Designing a minibinder for a PDZ domain of human MAGI1

The target is a PDZ domain from human membrane-associated guanylate kinase, WW and PDZ domain-containing protein 1 (MAGI1). PDZ domains typically hold a partner's C-terminal tail in a groove between a strand and a helix.

Target sequence: HTKLRKSSRGFGFTVVGGDEPDEFLQIKSLVLDGPAALDGKMETGDVIVSVNDTCVLGHTHAQVVKIFQSIPIGASVDLELCR

Starting binder, 78 residues: QRKIVVPEEYAFEYMERVAEEIRREYGRRIYLRSSFDKKDDIYYFYFFFDGEDLPLETYVLKRENGKATLLERIVRIQ

Computed backbone of the complex, before any changes:
């Protein structure tokens, strides 16, 4: 569970998965000096459970990307992660 | 679903079509770079927004038996 502020370069992490309905999105890497890396709570392999209280388990990567894209630069996103 | 299994000789052409889909999804110019890891028989396809030095998406394909099979699709969250 973490809160990230969107920078002009995004949130500073990459994901894998979400190519099929029952494939979860997992953190693959953190961008050096990006919001996620500086926050320090996110780790490679974490599963994204929710984005701003919306459960994204079972969502495709495209659906979740659109959620993140809709967040204005400077606004925060609240993420629920599962290890 | 983006489950990819293609004949090896068409892998690059297929990834150019993927690049076109990504251009439509984001509405921005995308360019494609590739590399081949000879030790593990893995193709890496990197998709970049114009002017950026970190890939937006990376497709990792295993070369096996004349085919290229998608192992992993890595997406950088904007």
């Amino acid at each position: 569970h973490t809160k990230l502020r969107k920078s002009s370069r995004g949130f500073g992490f990459t994901v894998v998965g979400g190519d099929e309905p029952d494939e979860f999105l997992q953190i693959k890497s953190l961008v050096l000096d990006g919001p996620a890396a500086l926050d320090g709570k996110m780790e490679t392999g974490d599963v994204i459970v929710s984005v701003n209280d919306t459960c994204v388990l079972g969502h495709t990567h495209a659906q979740v990307v659109k959620i993140f894209q809709s967040i204005p630069i400077g606004a925060s996103v609240d993420l629920e992660l599962c290890r | 679903q983006r489950k990819i299994v293609v004949p090896e000789e068409y892998a690059f052409e297929y990834m150019e079509r993927v690049a076109e889909e990504i251009r439509r999804e984001y509405g921005r110019r995308i360019y494609l770079r590739s590399s081949f890891d000879k030790k593990d028989d893995i193709y890496y396809f990197y998709f970049f927004f114009d002017g950026e030095d970190l890939p937006l998406e990376t497709y990792v394909l295993k070369r096996e038996n004349g085919k290229a099979t998608l192992l992993e699709r890595i997406v950088r969250i904007q």

The site on the target lies between a strand running from Phe13 to Val16 and a helix bearing His61, Val65, Phe68 and Gln69. Around it are the target's Arg9 loop, its acidic Asp19 and Glu20, and a neighbouring strand carrying Lys28 and Ser29. The starting binder lays residues 72 to 77 along this groove, with its Tyr26 against the helix.

Nothing here comes from a lab measurement: both the structures and the effects of mutations are computed. Each variant is compared with the parent sequence, meaning the best design up to that point.

1. Q: Binder Gly51, in a loop, and Leu56, in a strand, make no lasting contact with the target. What happens with aspartate in place of Gly51 and phenylalanine in place of Leu56?
A: Predicted binding is probably weaker, and the parent sequence stays. Neither new residue engages the target. Binder Asp53 gains a salt bridge to target Arg9, while binder Tyr26 leaves target Val65 and Gln69, suggesting that the binder shifts away from the helix.

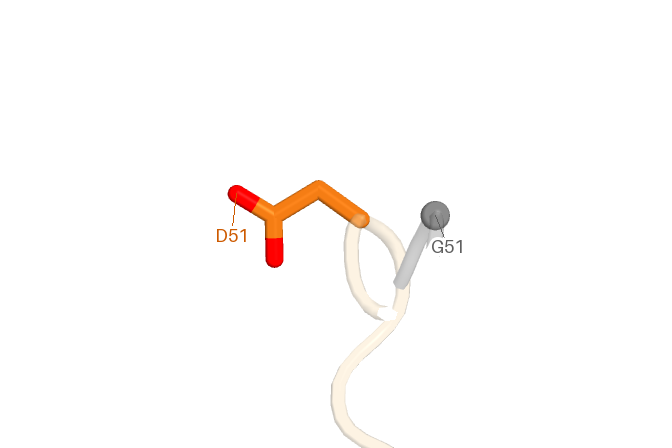
Aspartate in place of binder Gly51, with the old residue gray and the new one orange; target residues, blue in these close-ups, are too distant to appear. Only one of the repeated predictions is pictured each time, with dashes for its possible hydrogen bonds; the text follows the consensus of the predictions, so the two can differ.

2. Q: Binder Gln1 rests against target Asp19 and Glu20, and binder Arg2 just brushes that aspartate. How does the design fare with serine in place of Gln1 and proline in place of Arg2?
A: Computed binding goes up, and both mutations are kept. Neither new residue holds a contact in this pose, so the contacts do not explain the gain. Proline may help by stiffening the binder's N-terminus.

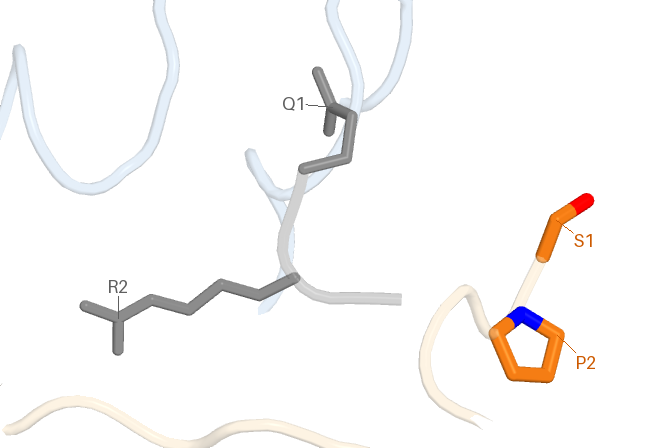
Serine and proline in place of binder Gln1 and Arg2, with the old binder overlaid on the new pose.

3. Q: In the binder's last strand, Glu72 touches target Val16 and forms a salt bridge with target Lys28. Binder Arg73 pairs with target Asp19 and hydrogen bonds to target His61, while binder Ile74 lies against target Thr14, Val16 and Lys28. What follows from aspartate in place of Glu72, glutamine in place of Arg73 and leucine in place of Ile74?
A: Predicted binding is far weaker, and the variant is dropped. The binder can no longer be placed reliably on the target. Shortening an acid, removing a positive charge and moving a branch point may together spoil the strand's fit, but no one mutation can be blamed.

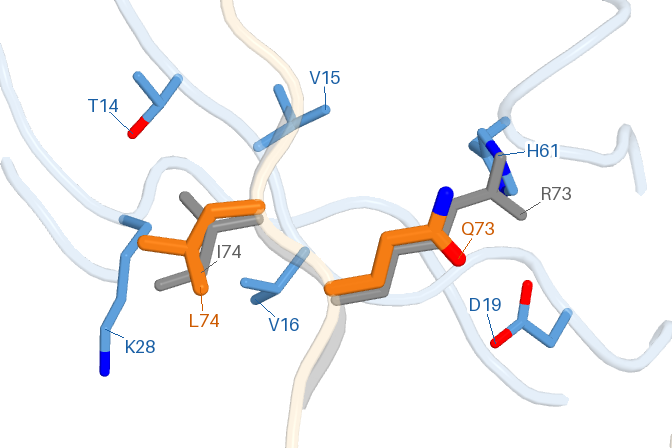
Glutamine and leucine in place of binder Arg73 and Ile74, near target Thr14, Val16, Asp19, Lys28 and His61.

4. Q: Tyr26, in the binder's helix, leans on target Val65 and Gln69. What does tryptophan in place of Tyr26 do?
A: It scores about level with the parent sequence and is not kept. Tryptophan covers the same two residues, so either aromatic ring seems to serve. New hydrogen bonds from binder Ser1 and Arg76 bring no evident benefit.

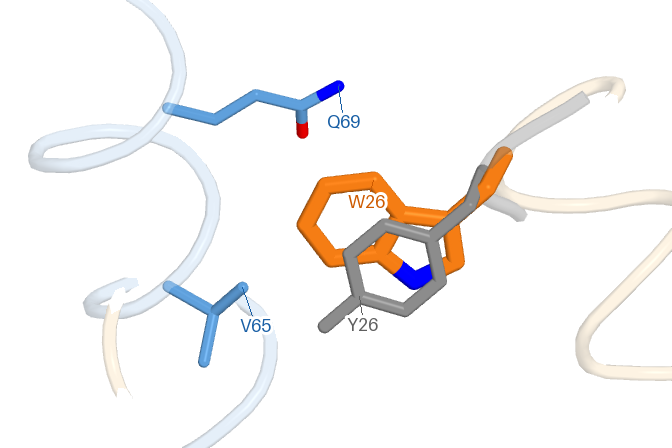
Tryptophan in place of binder Tyr26, beside target Val65 and Gln69.

5. Q: Binder Ile74 sits against target Thr14, Val16 and Lys28. What is the effect of glutamate in place of Ile74?
A: Predicted binding is slightly stronger, and this becomes the parent sequence. Glutamate keeps those contacts and adds hydrogen bonds to target Thr14 and Ser29, while binder Val75 now meets target His61. This partly polar patch plausibly suits a side chain with a carbon stem for packing and a tip that accepts hydrogen bonds.

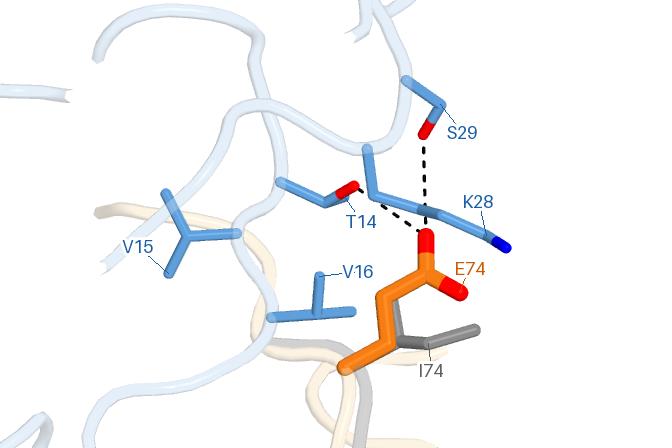
Glutamate in place of binder Ile74, among target Thr14, Val16, Lys28 and Ser29.

6. Q: Lys3, in the binder's opening loop, only grazes target Glu20. Does histidine in place of Lys3 matter?
A: Computed binding hardly moves, and the parent sequence stands. Histidine is just as peripheral. Binder Ser1 and Pro2 gain contacts around target Asp19 while binder Arg73 stops resting on target His61, changes that may offset each other.

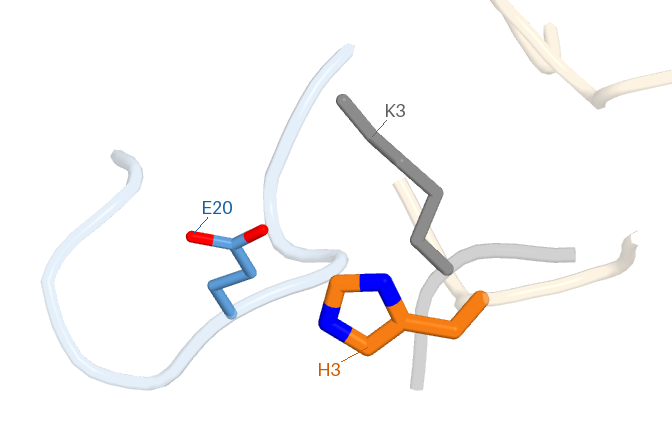
Histidine in place of binder Lys3, near target Glu20.

7. Q: Binder Lys3 skims target Glu20, while binder Lys39, in a loop, and Asp41, in a strand, lie off the interface. What comes of histidine in place of Lys3 with glutamate in place of both Lys39 and Asp41?
A: The variant scores slightly above the parent sequence, and all three mutations carry forward. None makes a stable contact, leaving the gain unexplained. Since His3 alone changes little, the glutamates or the combination may be responsible.

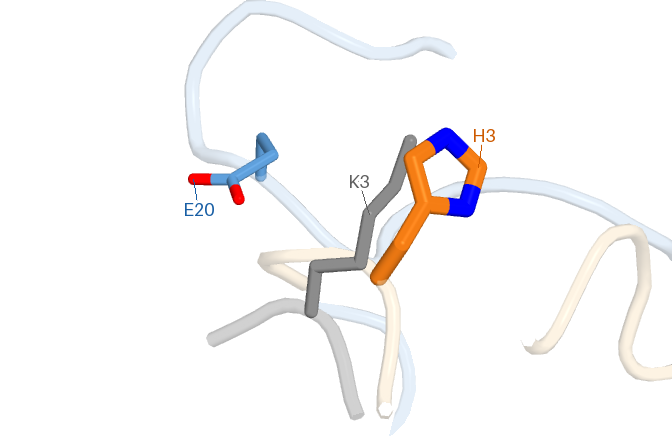
Histidine in place of binder Lys3, shown with target Glu20.

8. Q: Binder Glu74 hydrogen bonds to target Thr14 and Ser29, whereas the binder's loop residue Asp40 has no regular partner on the target. What about asparagine in place of Asp40 and isoleucine in place of Glu74?
A: Predicted binding is about the same, so Asp40 and Glu74 remain. Isoleucine loses the hydrogen bonds but still fits against target Thr14, Val16 and Lys28. Unless Asn40 compensates, this suggests that glutamate's advantage is small and that the shared packing does much of the work.

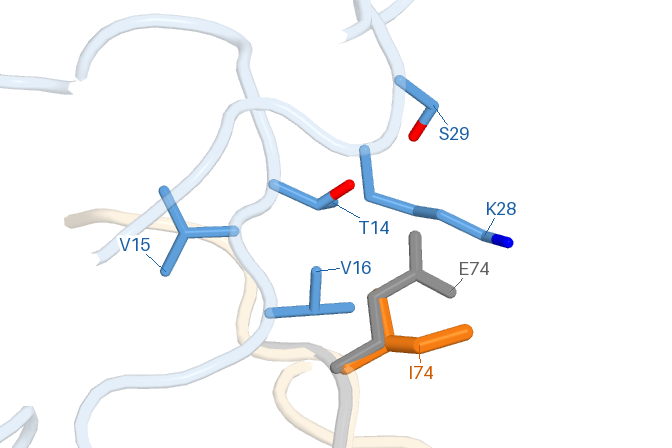
Isoleucine in place of binder Glu74, among target Thr14, Val16, Lys28 and Ser29.

9. Q: Binder Ser1 hovers by the target's acidic loop. Binder Val75 pairs its backbone with target Val15 and touches target His61, and binder Arg76 lies on target Thr14 and Val31. What results from asparagine in place of Ser1, tyrosine in place of Val75 and methionine in place of Arg76?
A: Computed binding holds roughly steady, and none is adopted. Binder Asn1 hydrogen bonds to target Asp19 and Glu20. The tyrosine keeps the backbone pairing and adds hydrogen bonds to target Asp19 and His61, and the methionine covers what arginine did. Extra contacts evidently need not improve the prediction.

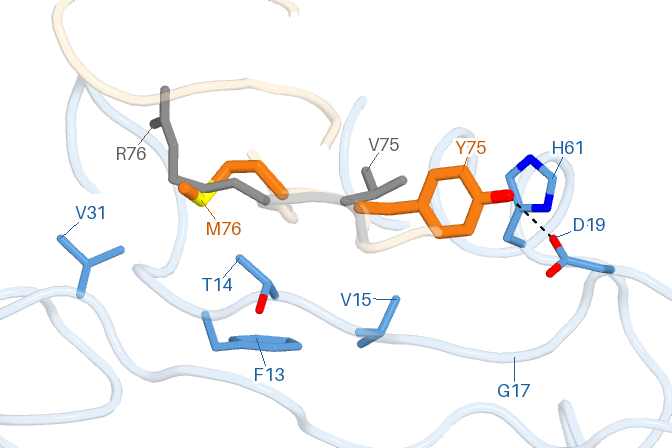
Tyrosine and methionine in place of binder Val75 and Arg76, with target Thr14, Val15, Asp19, Val31 and His61.

10. Q: The binder's terminal Gln78 makes a backbone hydrogen bond to target Lys6. How does tyrosine in place of Gln78 compare?
A: It roughly ties with the parent sequence, which is retained. The ring settles against target Arg9 and the bond to the lysine disappears, apparently an even trade.

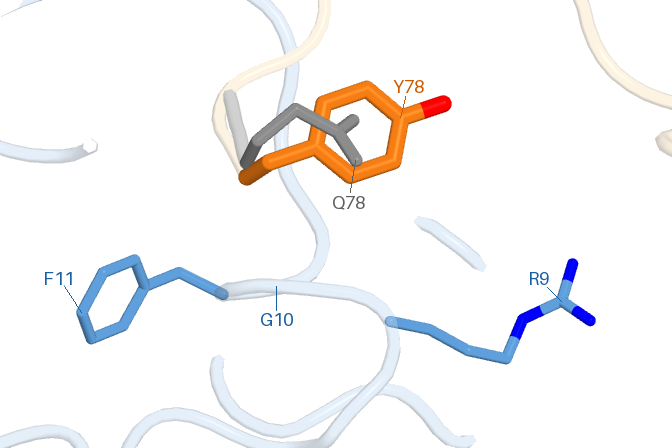
Tyrosine in place of binder Gln78, beside target Arg9, Gly10 and Phe11.

11. Q: Binder Tyr26 now rests on target Gln69, and binder Gln78 bonds through its backbone to target Lys6. What happens with threonine in place of Tyr26 and lysine in place of Gln78?
A: Computed binding goes down, and both mutations are discarded. Threonine loses hold of the target helix, and lysine makes only glancing contacts. The missing ring could be the cause, as could a positive charge near target Lys6 and Arg9; this variant cannot separate them.

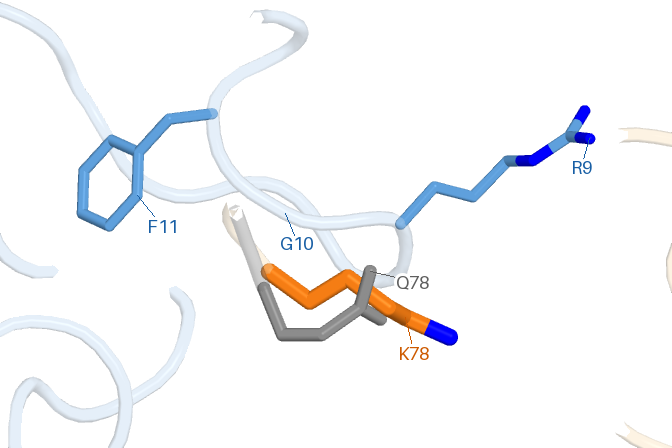
Lysine in place of binder Gln78, beside target Arg9, Gly10 and Phe11.

12. Q: In the binder's helix, Tyr14 is off the interface and Glu25 lightly brushes target Val65 and Gln69. What do histidine in place of Tyr14 and glutamine in place of Glu25 do?
A: Predicted binding is stronger, and both join the parent sequence. Binder Gln25 makes a backbone hydrogen bond to target Gln69, while the histidine stays out of contact. A neutral residue may sit more easily beside the target helix, though an indirect effect of the histidine is also possible.

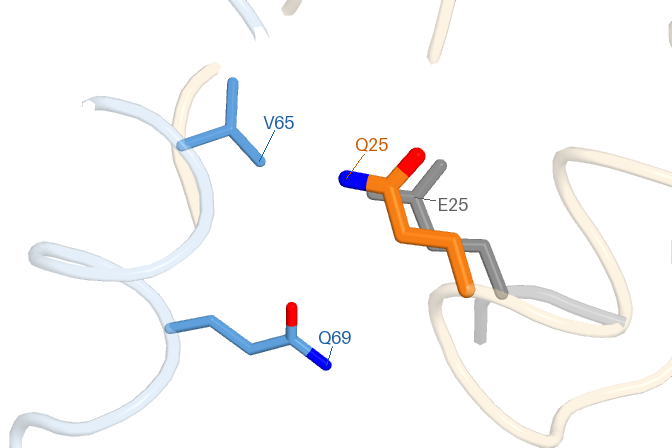
Glutamine in place of binder Glu25, near target Val65 and Gln69.

13. Q: Binder Gln25 bonds to target Gln69, and binder Val75 meets target Val15 and His61. What is the result of asparagine in place of Gln25 and phenylalanine in place of Val75?
A: There is little change in computed binding, and neither is kept. Asparagine loses the hydrogen bond, while phenylalanine preserves the backbone pairing and adds packing against target Val15. As with tyrosine, the groove appears to have room for a ring without clearly rewarding it.

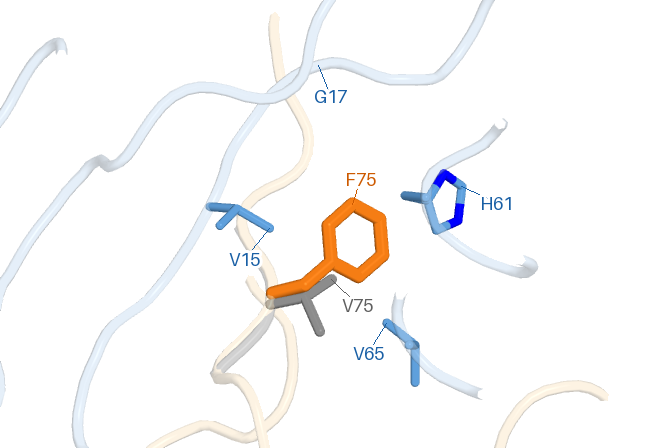
Phenylalanine in place of binder Val75, among target Val15, Gly17, His61 and Val65.

14. Q: Binder Gln25 reaches target Gln69, and binder Glu74 engages target Thr14, Val16, Lys28 and Ser29. How does the design respond to isoleucine in place of Gln25 and aspartate in place of Glu74?
A: It scores far below the parent sequence and is set aside. Both new residues make only faint contact, and their predecessors' hydrogen bonds are gone. Aspartate has glutamate's charge but may offer too little reach and nonpolar surface to pack as glutamate or isoleucine does there. The mutation at binder position 25 may share the blame.

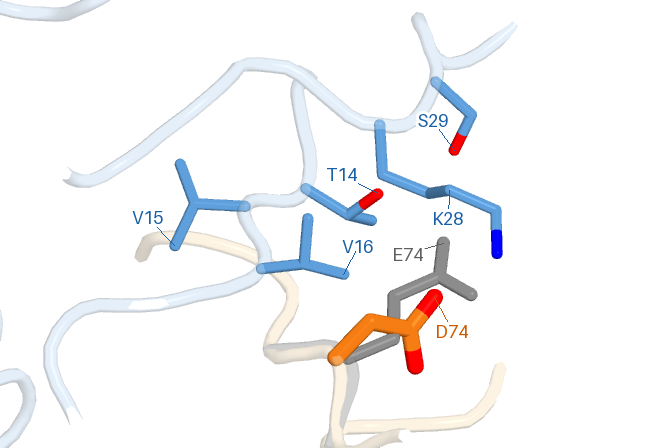
Aspartate in place of binder Glu74, near target Thr14, Val16, Lys28 and Ser29.

15. Q: Binder Gln78 now lies loosely by target Lys6, Gly10, Phe11, Phe68 and Gln69. What does aspartate in place of Gln78 bring?
A: Predicted binding is weaker, so glutamine stays. Aspartate sits just as loosely and forms no salt bridge with target Lys6 or Arg9. The contacts give no clear reason for the loss.

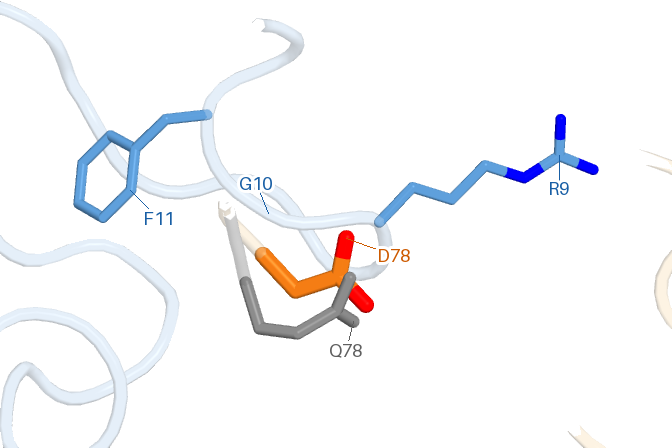
Aspartate in place of binder Gln78, beside target Arg9, Gly10 and Phe11.

16. Q: Val60, in the binder's fourth strand, does not engage the target. What is the effect of arginine in place of Val60?
A: Computed binding goes up slightly, and the mutation is kept. Arginine has no persistent contact with the target either, so any benefit is presumably indirect, perhaps through the binder's fold or overall charge.

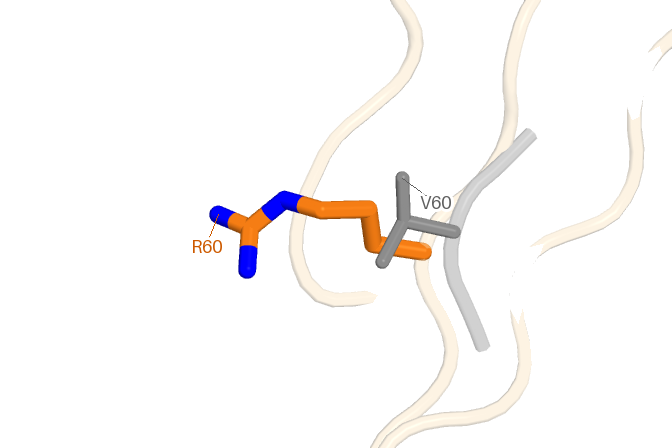
Arginine in place of binder Val60, with no target residue near enough to show.

17. Q: Binder Pro2 rests on target Asp19, and binder Glu72 touches target Val16 while forming a salt bridge with target Lys28. What follows from histidine in place of Pro2 and glutamine in place of Glu72?
A: The variant scores below the parent sequence and is not adopted. Histidine makes a backbone hydrogen bond to target Glu20. Glutamine still touches the valine but cannot form the salt bridge, a likely cost, although losing proline may also matter.

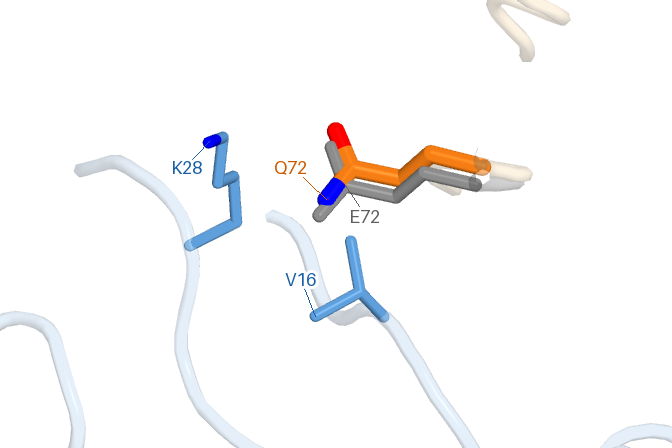
Glutamine in place of binder Glu72, beside target Val16 and Lys28.

The best design overall is variant 16: SPHIVVPEEYAFEHMERVAEEIRRQYGRRIYLRSSFDKEDEIYYFYFFFDGEDLPLETYRLKRENGKATLLEREVRIQ

It differs from the starting binder at Ser1, Pro2, His3, His14, Gln25, Glu39, Glu41, Arg60 and Glu74. Its predicted binding is far stronger than at the start, and its interface is modelled with moderate confidence.

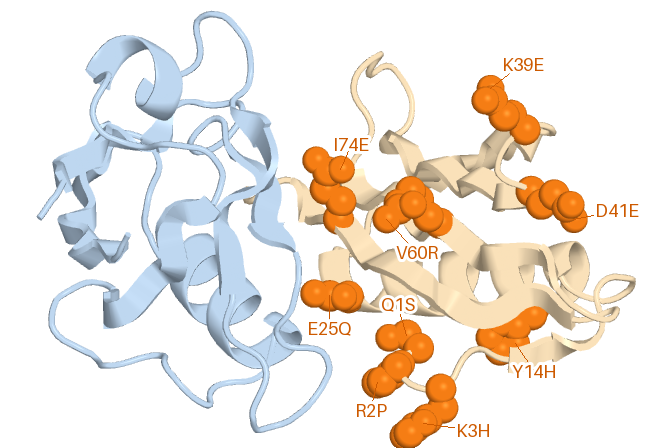
The final complex, with the target pale blue, the binder pale orange and the side chains that differ from the start as orange spheres.

For this target, the predictions favor a binder strand that pairs through the backbones of Val75 and Ile77 with target Val15 and Phe13. Binder Ile77, never varied here, also sets a hydrophobic side chain against target Phe13, Val15 and Phe68. Along the strand, the favored design matches charges, with binder Glu72 facing target Lys28 and binder Arg73 facing target Asp19. Binder position 74 calls for a side chain that can lie across target Thr14, Val16 and Lys28, with glutamate at most slightly ahead of isoleucine. Binder position 75 appears to accept valine or an aromatic ring, and position 76 arginine or methionine.

Against the target helix, the predictions favor an aromatic residue at binder position 26, possibly helped by glutamine at 25. Several predicted gains come from residues with little or no target contact and offer no clear chemical rule. The predictions argue against aspartate at binder position 78. Less certainly, because these mutations come in combination, they also argue against lysine there, a small residue at 26, shorter acids at 72 or 74, and removing the charge at 72 or 73.